Engineer: The target is the ferredoxin subunit of a toluene monooxygenase system from Hyphomicrobiales: MTASDDLVWEPLDDVADLEVGDRREVSLASGKLVLVMRTEDGLHASCADCPHQDTPLAEGMLDGSVLTCPVHFWQWDVTTGEPLGVAELPLEIFQLRQEGGRWMIGTRP

The starting design is a 74-residue minibinder: PSEFYVRRVGNRIQQIPSDDEGEVMRRYPGATALPRDQRRAIESWIRALRSLEDIDEEERELIRELEERLREMQ

Predicted structure:
């Protein structure tokens, strides 16, 4: 978990129309590639690639709050990044917030 | 309960014909076991397997094993 005073905040555009149960790979202005996921609880964002073998997680399945990598079926709770089942590495989850009707994402420099 | 090790080959999930973890991890890169606990993990695996196109009998056997694991947790 990263302390919020170490974060760089930038706009997260192109996510307002994301439906519950869906996910979208987004390229940030900084050049970082992130995966944005919509659950019943709201929006969540993670690194775009599976920490296991760099598979694009946009190709995975989002089932409630459980994201499953399509190659080796590693799974995470997207609200926390905690590994589930057989996964052995956490998934980095970025903080999101709304400012003036716009989503912002906090990433480490 | 027997260990099921699996790997992805193209668009298929195939069971590895060995329950020896050392042999499996050495000979089959990318192999993983089926989840044994955490109801959410098992249920999501089942749904992931069922989302594959035209699943074969081997994949259906993996689903049956996972369903048995859920039943044993109750």
């Amino acid at each position: 978990m990263t302390a919020s005073d170490d974060l760089v905040w930038e706009p997260l555009d192109d996510v307002a129309d994301l439906e519950v149960g869906d996910r979208r790979e987004v390229s940030l202005a900084s050049g970082k590639l992130v995966l944005v996921m919509r659950t019943e609880d709201g929006l969540h964002a993670s690194c775009a690639d599976c920490p296991h073998q760099d598979t694009p997680l946009a190709e995975g399945m989002l089932d409630g709050s459980v994201l499953t990598c399509p190659v080796h079926f590693w799974q995470w709770d997207v609200t926390t990044g905690e590994p589930l089942g057989v996964a052995e590495l956490p998934l980095e989850i970025f903080q999101l917030r709304q400012e003036g009707g716009r989503w912002m994402i906090g990433t480490r420099p | 309960p027997s260990e099921f090790y699996v790997r992805r080959v193209g668009n298929r999930i195939q069971q590895i014909p060995s329950d020896d973890e050392g042999e499996v991890m050495r000979r089959y890169p990318g192999a993983t076991a089926l989840p044994r606990d955490q109801r959410r993990a098992i249920e999501s695996w089942i749904r992931a397997l069922r989302s594959l196109e035209d699943i074969d009998e081997e994949e259906r056997e993996l689903i049956r094993e996972l369903e048995e694991r859920l039943r044993e947790m109750q």

How does it sit?

Analyst: All structures and outcomes here are model predictions, not experimental results. The binder's second helix makes most of the contacts. Its Arg40, Ser44 and Arg47 meet the target's polar Asp63, Ser65 and Asp77, while its Trp45, Ala48 and Leu49 gather around target Phe73. From the binder's strands, Ile13 also reaches Phe73, and Arg8 hydrogen-bonds to the backbone of target Pro70.

Engineer: The first trial is p.Arg47Glu in the binder. What happens?

Analyst: Arg47 lies against target Asp63 and forms a salt bridge with it. The variant ranks lower than the start. The model cannot place it reliably, but a likely cause is repulsion between the new glutamate and Asp63.

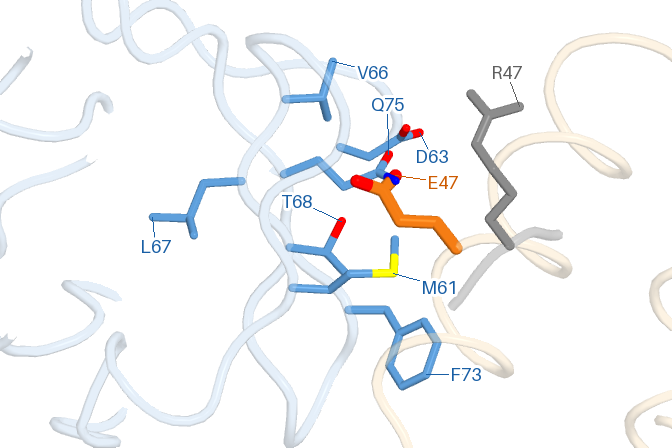
The p.Arg47Glu variant is overlaid on the earlier pose, with the old side chain gray, the new one orange, and target residues including Met61, Asp63 and Val66 blue. These views use one predicted model apiece and draw its polar contacts as dashes; the description keeps to bonds found in a majority of the models.

Engineer: What about p.Gln38Tyr, in a binder loop?

Analyst: Gln38 rests on target Leu84 and hydrogen-bonds to the backbone of Gly85. With tyrosine, the design is less likely to bind, by the model. Its pose is uncertain; plausibly the bulky ring cannot reproduce the amide's bond to the backbone.

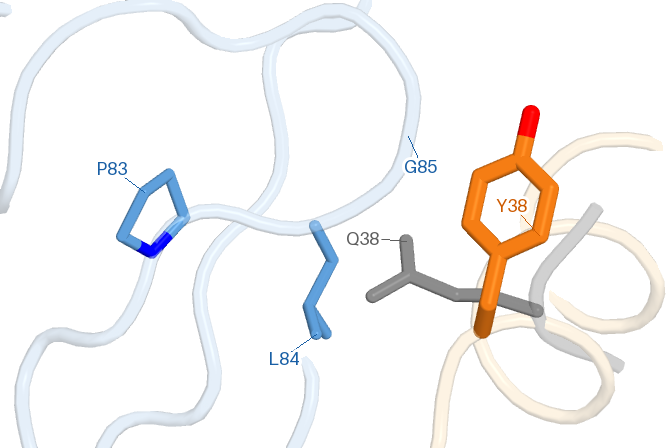
The p.Gln38Tyr substitution is shown with target Pro83, Leu84 and Gly85.

Engineer: And p.Thr32Val?

Analyst: Thr32, a loop residue, only grazes target His72, Trp74 and Val86. Valine underperforms in silico, and no dependable pose emerges. It replaces a hydroxyl with a methyl at similar size, so the hydroxyl may matter, though such faint contacts do not explain the result.

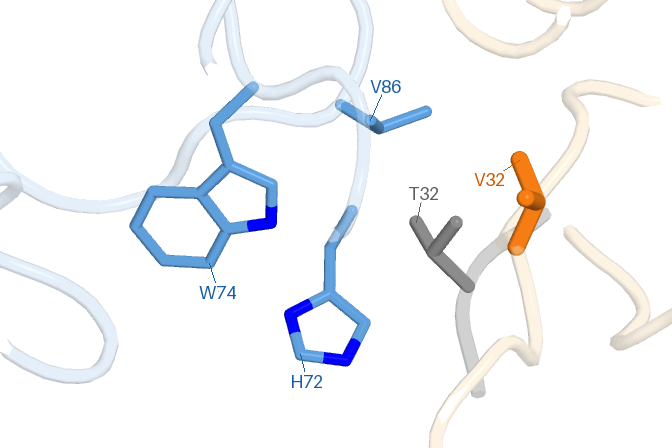
The p.Thr32Val variant is overlaid on the earlier pose beside target His72, Trp74 and Val86.

Engineer: How does p.Ala41Ser fare?

Analyst: Ala41, in the second helix, touches target Leu84, and its backbone hydrogen-bonds to target Gln75. The variant ranks about level with the start, which remains the running best. Serine keeps the backbone bond and adds another to Gln75 but gives up the Leu84 contact, so gain and loss may cancel.

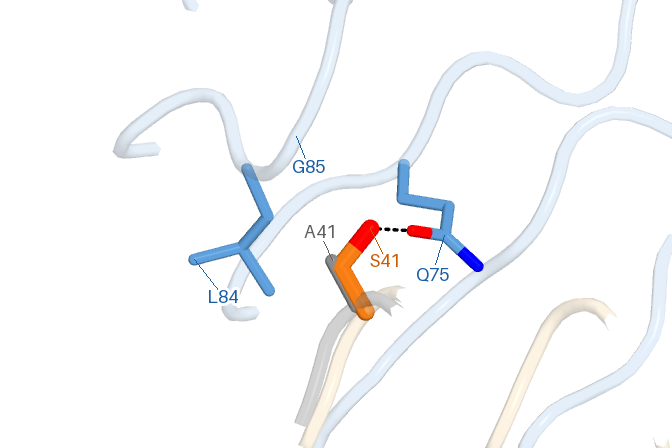
Target Gln75, Leu84 and Gly85 are drawn around p.Ala41Ser.

Engineer: Next door, what does p.Arg40Ile do?

Analyst: Arg40 hydrogen-bonds to target Ser65 and forms a salt bridge with Asp77. Isoleucine ranks lower, and the binder's placement becomes unclear. A short hydrocarbon side chain can make neither interaction, which probably accounts for the drop.

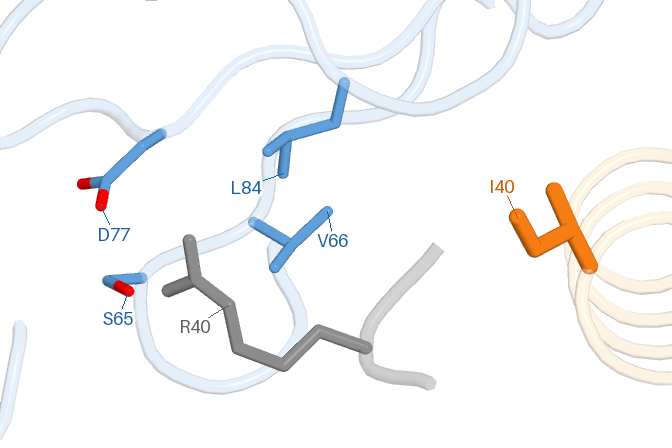
The p.Arg40Ile variant is overlaid on the earlier pose near target Ser65, Val66, Asp77 and Leu84.

Engineer: What about p.Trp45Phe, in the same helix?

Analyst: Trp45 leans on target Phe73 and hydrogen-bonds to its backbone. Phenylalanine outperforms it in silico, and this variant becomes the running best. Phe45 still meets Phe73, without the hydrogen bond. Binder Val6 now reaches Phe73 too, and binder Ser44 settles against Asp63, while binder Ala48 loses contact with target Met61 and Phe73. The smaller ring may let the binder seat itself more comfortably around Phe73.

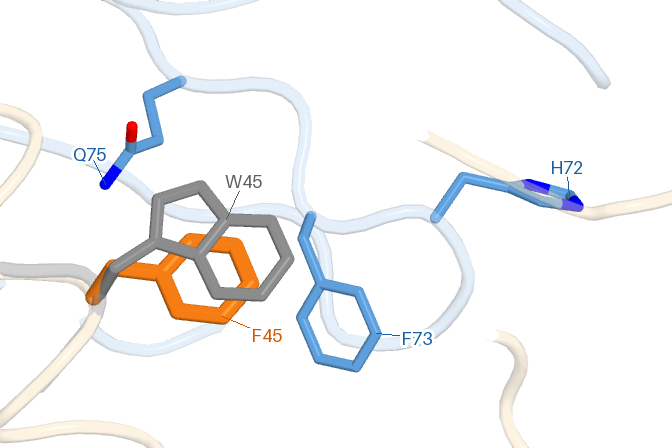
The p.Trp45Phe substitution appears with target His72, Phe73 and Gln75.

Engineer: With Phe45 carried forward, how does p.Ala33Leu compare?

Analyst: Ala33, in a loop, just brushes target Val86. The substitution makes binding less likely, by the model. Leucine makes fuller contact with Val86, but binder Arg40 no longer rests against target Asp77. Added bulk here may shift the binder at a cost elsewhere.

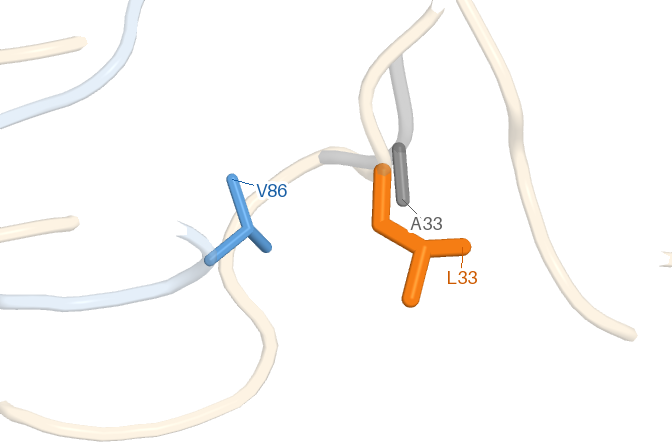
Target Val86 is shown beside p.Ala33Leu.

Engineer: What does p.Thr32Val do on this background?

Analyst: Thr32 now sits against target His72 and Phe73. The variant ranks far lower than the running best and has no reliable pose. The closer contact may make this position more sensitive to losing its hydroxyl.

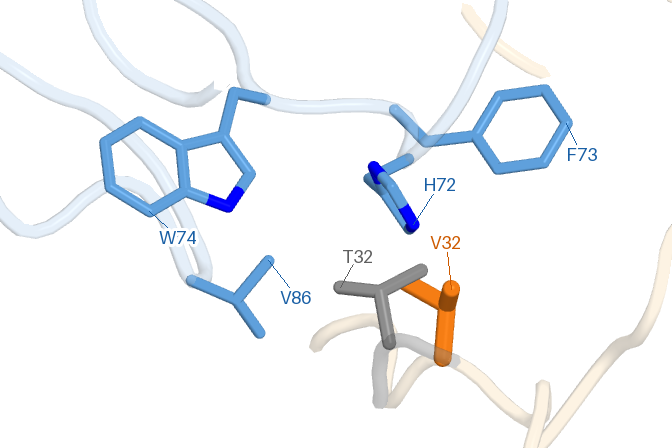
The p.Thr32Val substitution is drawn with target His72, Phe73, Trp74 and Val86.

Engineer: And a polar side chain there, p.Thr32Asn?

Analyst: The threonine being replaced has the same His72 and Phe73 contacts. Asparagine underperforms by a wide margin in silico, again without a trustworthy placement. Polarity alone seems insufficient; the loop may need threonine's combination of branched shape and hydroxyl.

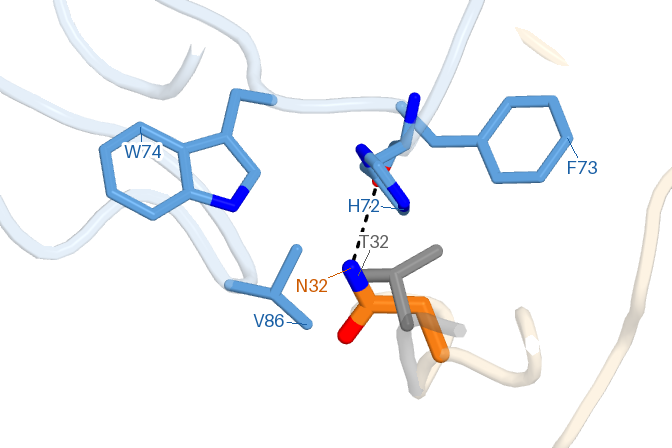
Target His72, Phe73, Trp74 and Val86 are shown near p.Thr32Asn.

Engineer: What happens with p.Asp37Lys?

Analyst: Asp37 lies in a loop and has no consistent contact with the target. The lysine variant ranks higher and becomes the running best. Lys37 only skims target Gly85, while binder Arg40 regains a hydrogen bond to target Ser65. Direct contact explains little, but swapping negative charge for positive may suit a site bearing Asp63, Asp77 and Glu82.

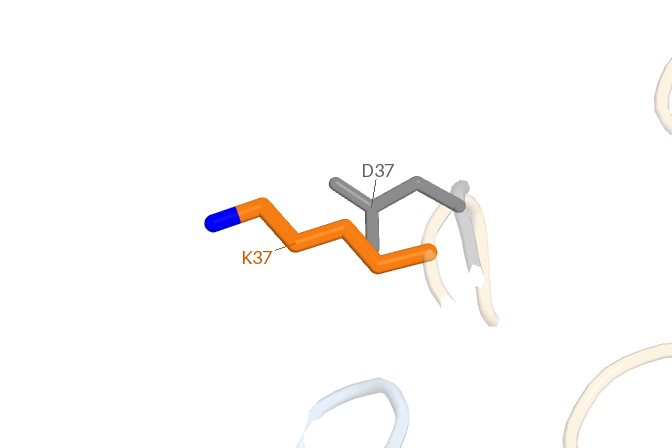
The p.Asp37Lys substitution is shown with no target residue near enough to draw.

Engineer: With Lys37 and Phe45 in place, how does p.Thr32Val fare?

Analyst: Here Thr32 contacts target Phe73. By the model, the valine variant is less likely to bind. Val32 lies against target His72 and Val86 instead, suggesting that the loop sits differently without the hydroxyl, and that the new contacts do not compensate.

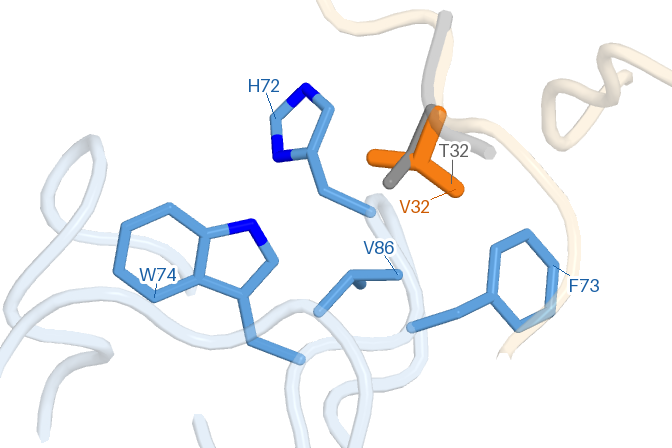
The p.Thr32Val substitution appears beside target His72, Phe73, Trp74 and Val86.

Engineer: Back in the second helix, what about p.Ala48Leu?

Analyst: In the running best, Ala48 touches target Met61. Leucine ranks far higher and is carried forward. It reaches both Met61 and Phe73, probably filling a hydrophobic space between them that alanine's methyl group is too small to occupy.

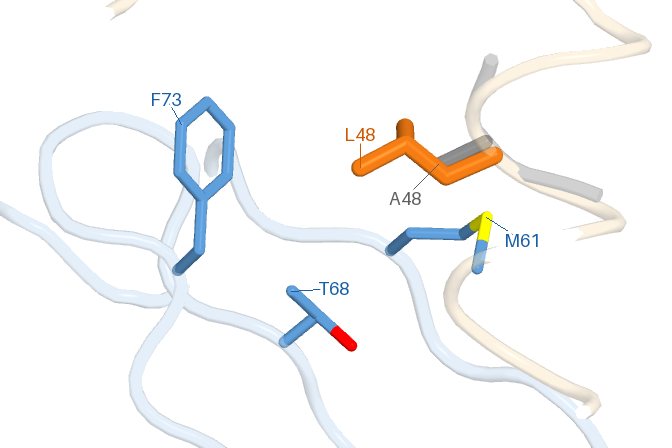
Target Met61, Thr68 and Phe73 are drawn around p.Ala48Leu.

Engineer: How does p.Gln38Val compare with that design?

Analyst: Gln38 still lies on target Leu84 and bonds to the Gly85 backbone. Valine underperforms heavily in silico. It makes only glancing contact with either residue, and binder Arg40 loses its close fit against target Asp77. Together with the tyrosine result, this suggests that the position needs glutamine's reach and its amide.

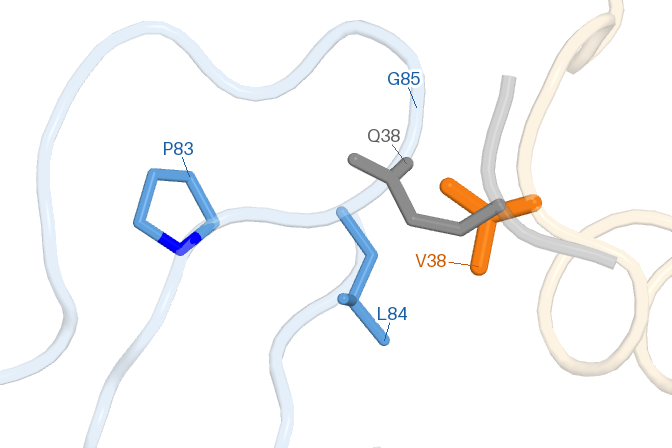
The p.Gln38Val substitution is shown with target Pro83, Leu84 and Gly85.

Engineer: And p.Leu48Asn?

Analyst: Leu48 spans target Met61 and Phe73. With asparagine, the design is far less likely to bind, by the model. Asn48 keeps the Met61 contact and hydrogen-bonds to target Thr68, but loses Phe73. Elsewhere, binder Thr32 gains contact with target His72, while binder Arg40 loses its bond to Ser65 and its contact with Val66. Asparagine is close to leucine in size, so nonpolar character probably matters here as well as bulk.

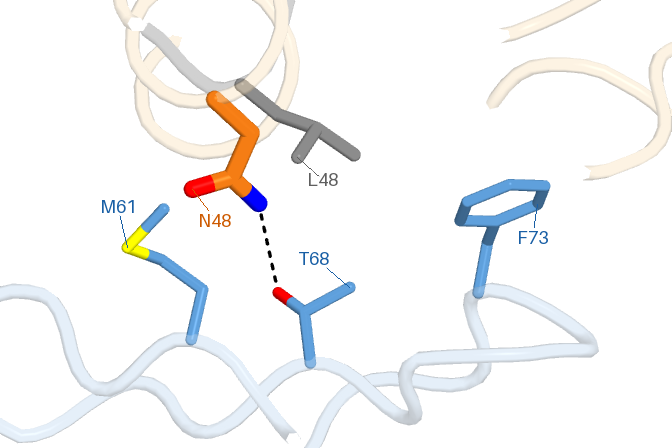
The p.Leu48Asn substitution appears with target Met61, Thr68 and Phe73.

Engineer: What does p.Arg47Ala do?

Analyst: Arg47 retains its close contact and salt bridge with target Asp63. The variant ranks about the same, and the running best is unchanged. Ala47 only brushes target Met61 and Asp63, so the salt bridge appears dispensable on this background. The earlier glutamate result may therefore reflect added repulsion more than the missing arginine.

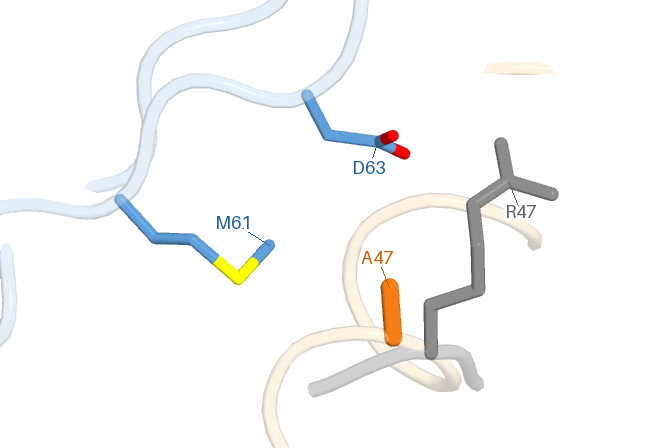
Target Met61 and Asp63 are shown beside p.Arg47Ala.

Engineer: What about p.Gly30Ser?

Analyst: Gly30, in a loop, makes light contact with target His72. Serine performs about equally in silico and is not carried forward. Its contact with His72 is just as light, so this edge of the interface seems to accommodate a small side chain without benefiting from it.

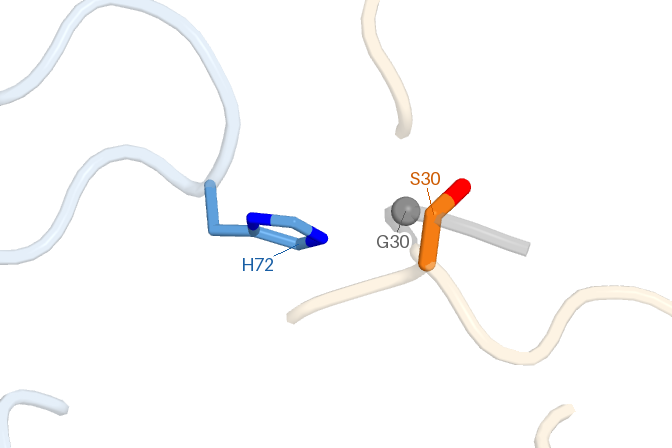
The p.Gly30Ser substitution is drawn with target His72.

Engineer: Which design is best overall?

Analyst: The one carrying p.Asp37Lys + p.Trp45Phe + p.Ala48Leu, which ranks far higher than the start and has a confidently predicted interface. Its sequence is: PSEFYVRRVGNRIQQIPSDDEGEVMRRYPGATALPRKQRRAIESFIRLLRSLEDIDEEERELIRELEERLREMQ

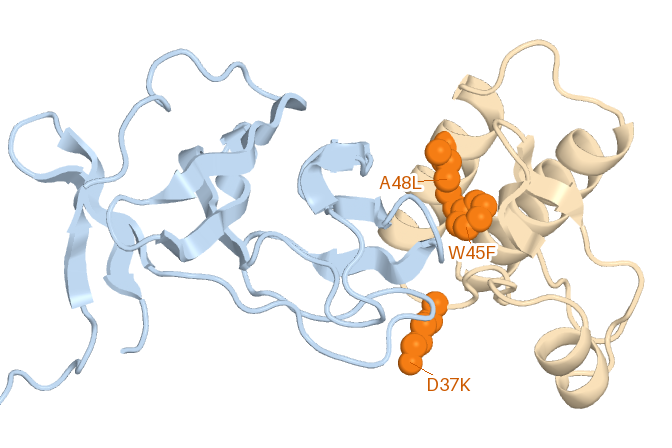
The whole final complex shows the target in pale blue and the binder in pale orange, with the side chains changed by p.Asp37Lys + p.Trp45Phe + p.Ala48Leu as orange spheres.

Engineer: What does this target want from a binder?

Analyst: The predictions favor a largely hydrophobic enclosure for target Phe73, formed by binder Val6, Arg8, Ile13, Thr32, Phe45 and Leu48. Phenylalanine is preferred to tryptophan at position 45, and position 48 does best with a nonpolar side chain long enough to reach both Met61 and Phe73.

Around that core, they favor well-placed polar groups on the binder: Gln38 bonding to the target's Gly85 backbone, Arg40 to Ser65 and Asp77, Ser44 to Asp63, and the backbone of a small residue at 41 to Gln75. Lysine is preferred to aspartate at 37, while alanine at 47 and serine at 30 or 41 are tolerated.

They disfavor glutamate at 47 facing target Asp63, isoleucine at 40, tyrosine or valine at 38, asparagine at 48, leucine's bulk at 33, and valine or asparagine in place of Thr32. An extra hydrogen bond or contact brings no predicted gain in these trials when it comes at the expense of the hold on target Phe73 from position 48, on Leu84 from position 41, or on Asp77 from position 40.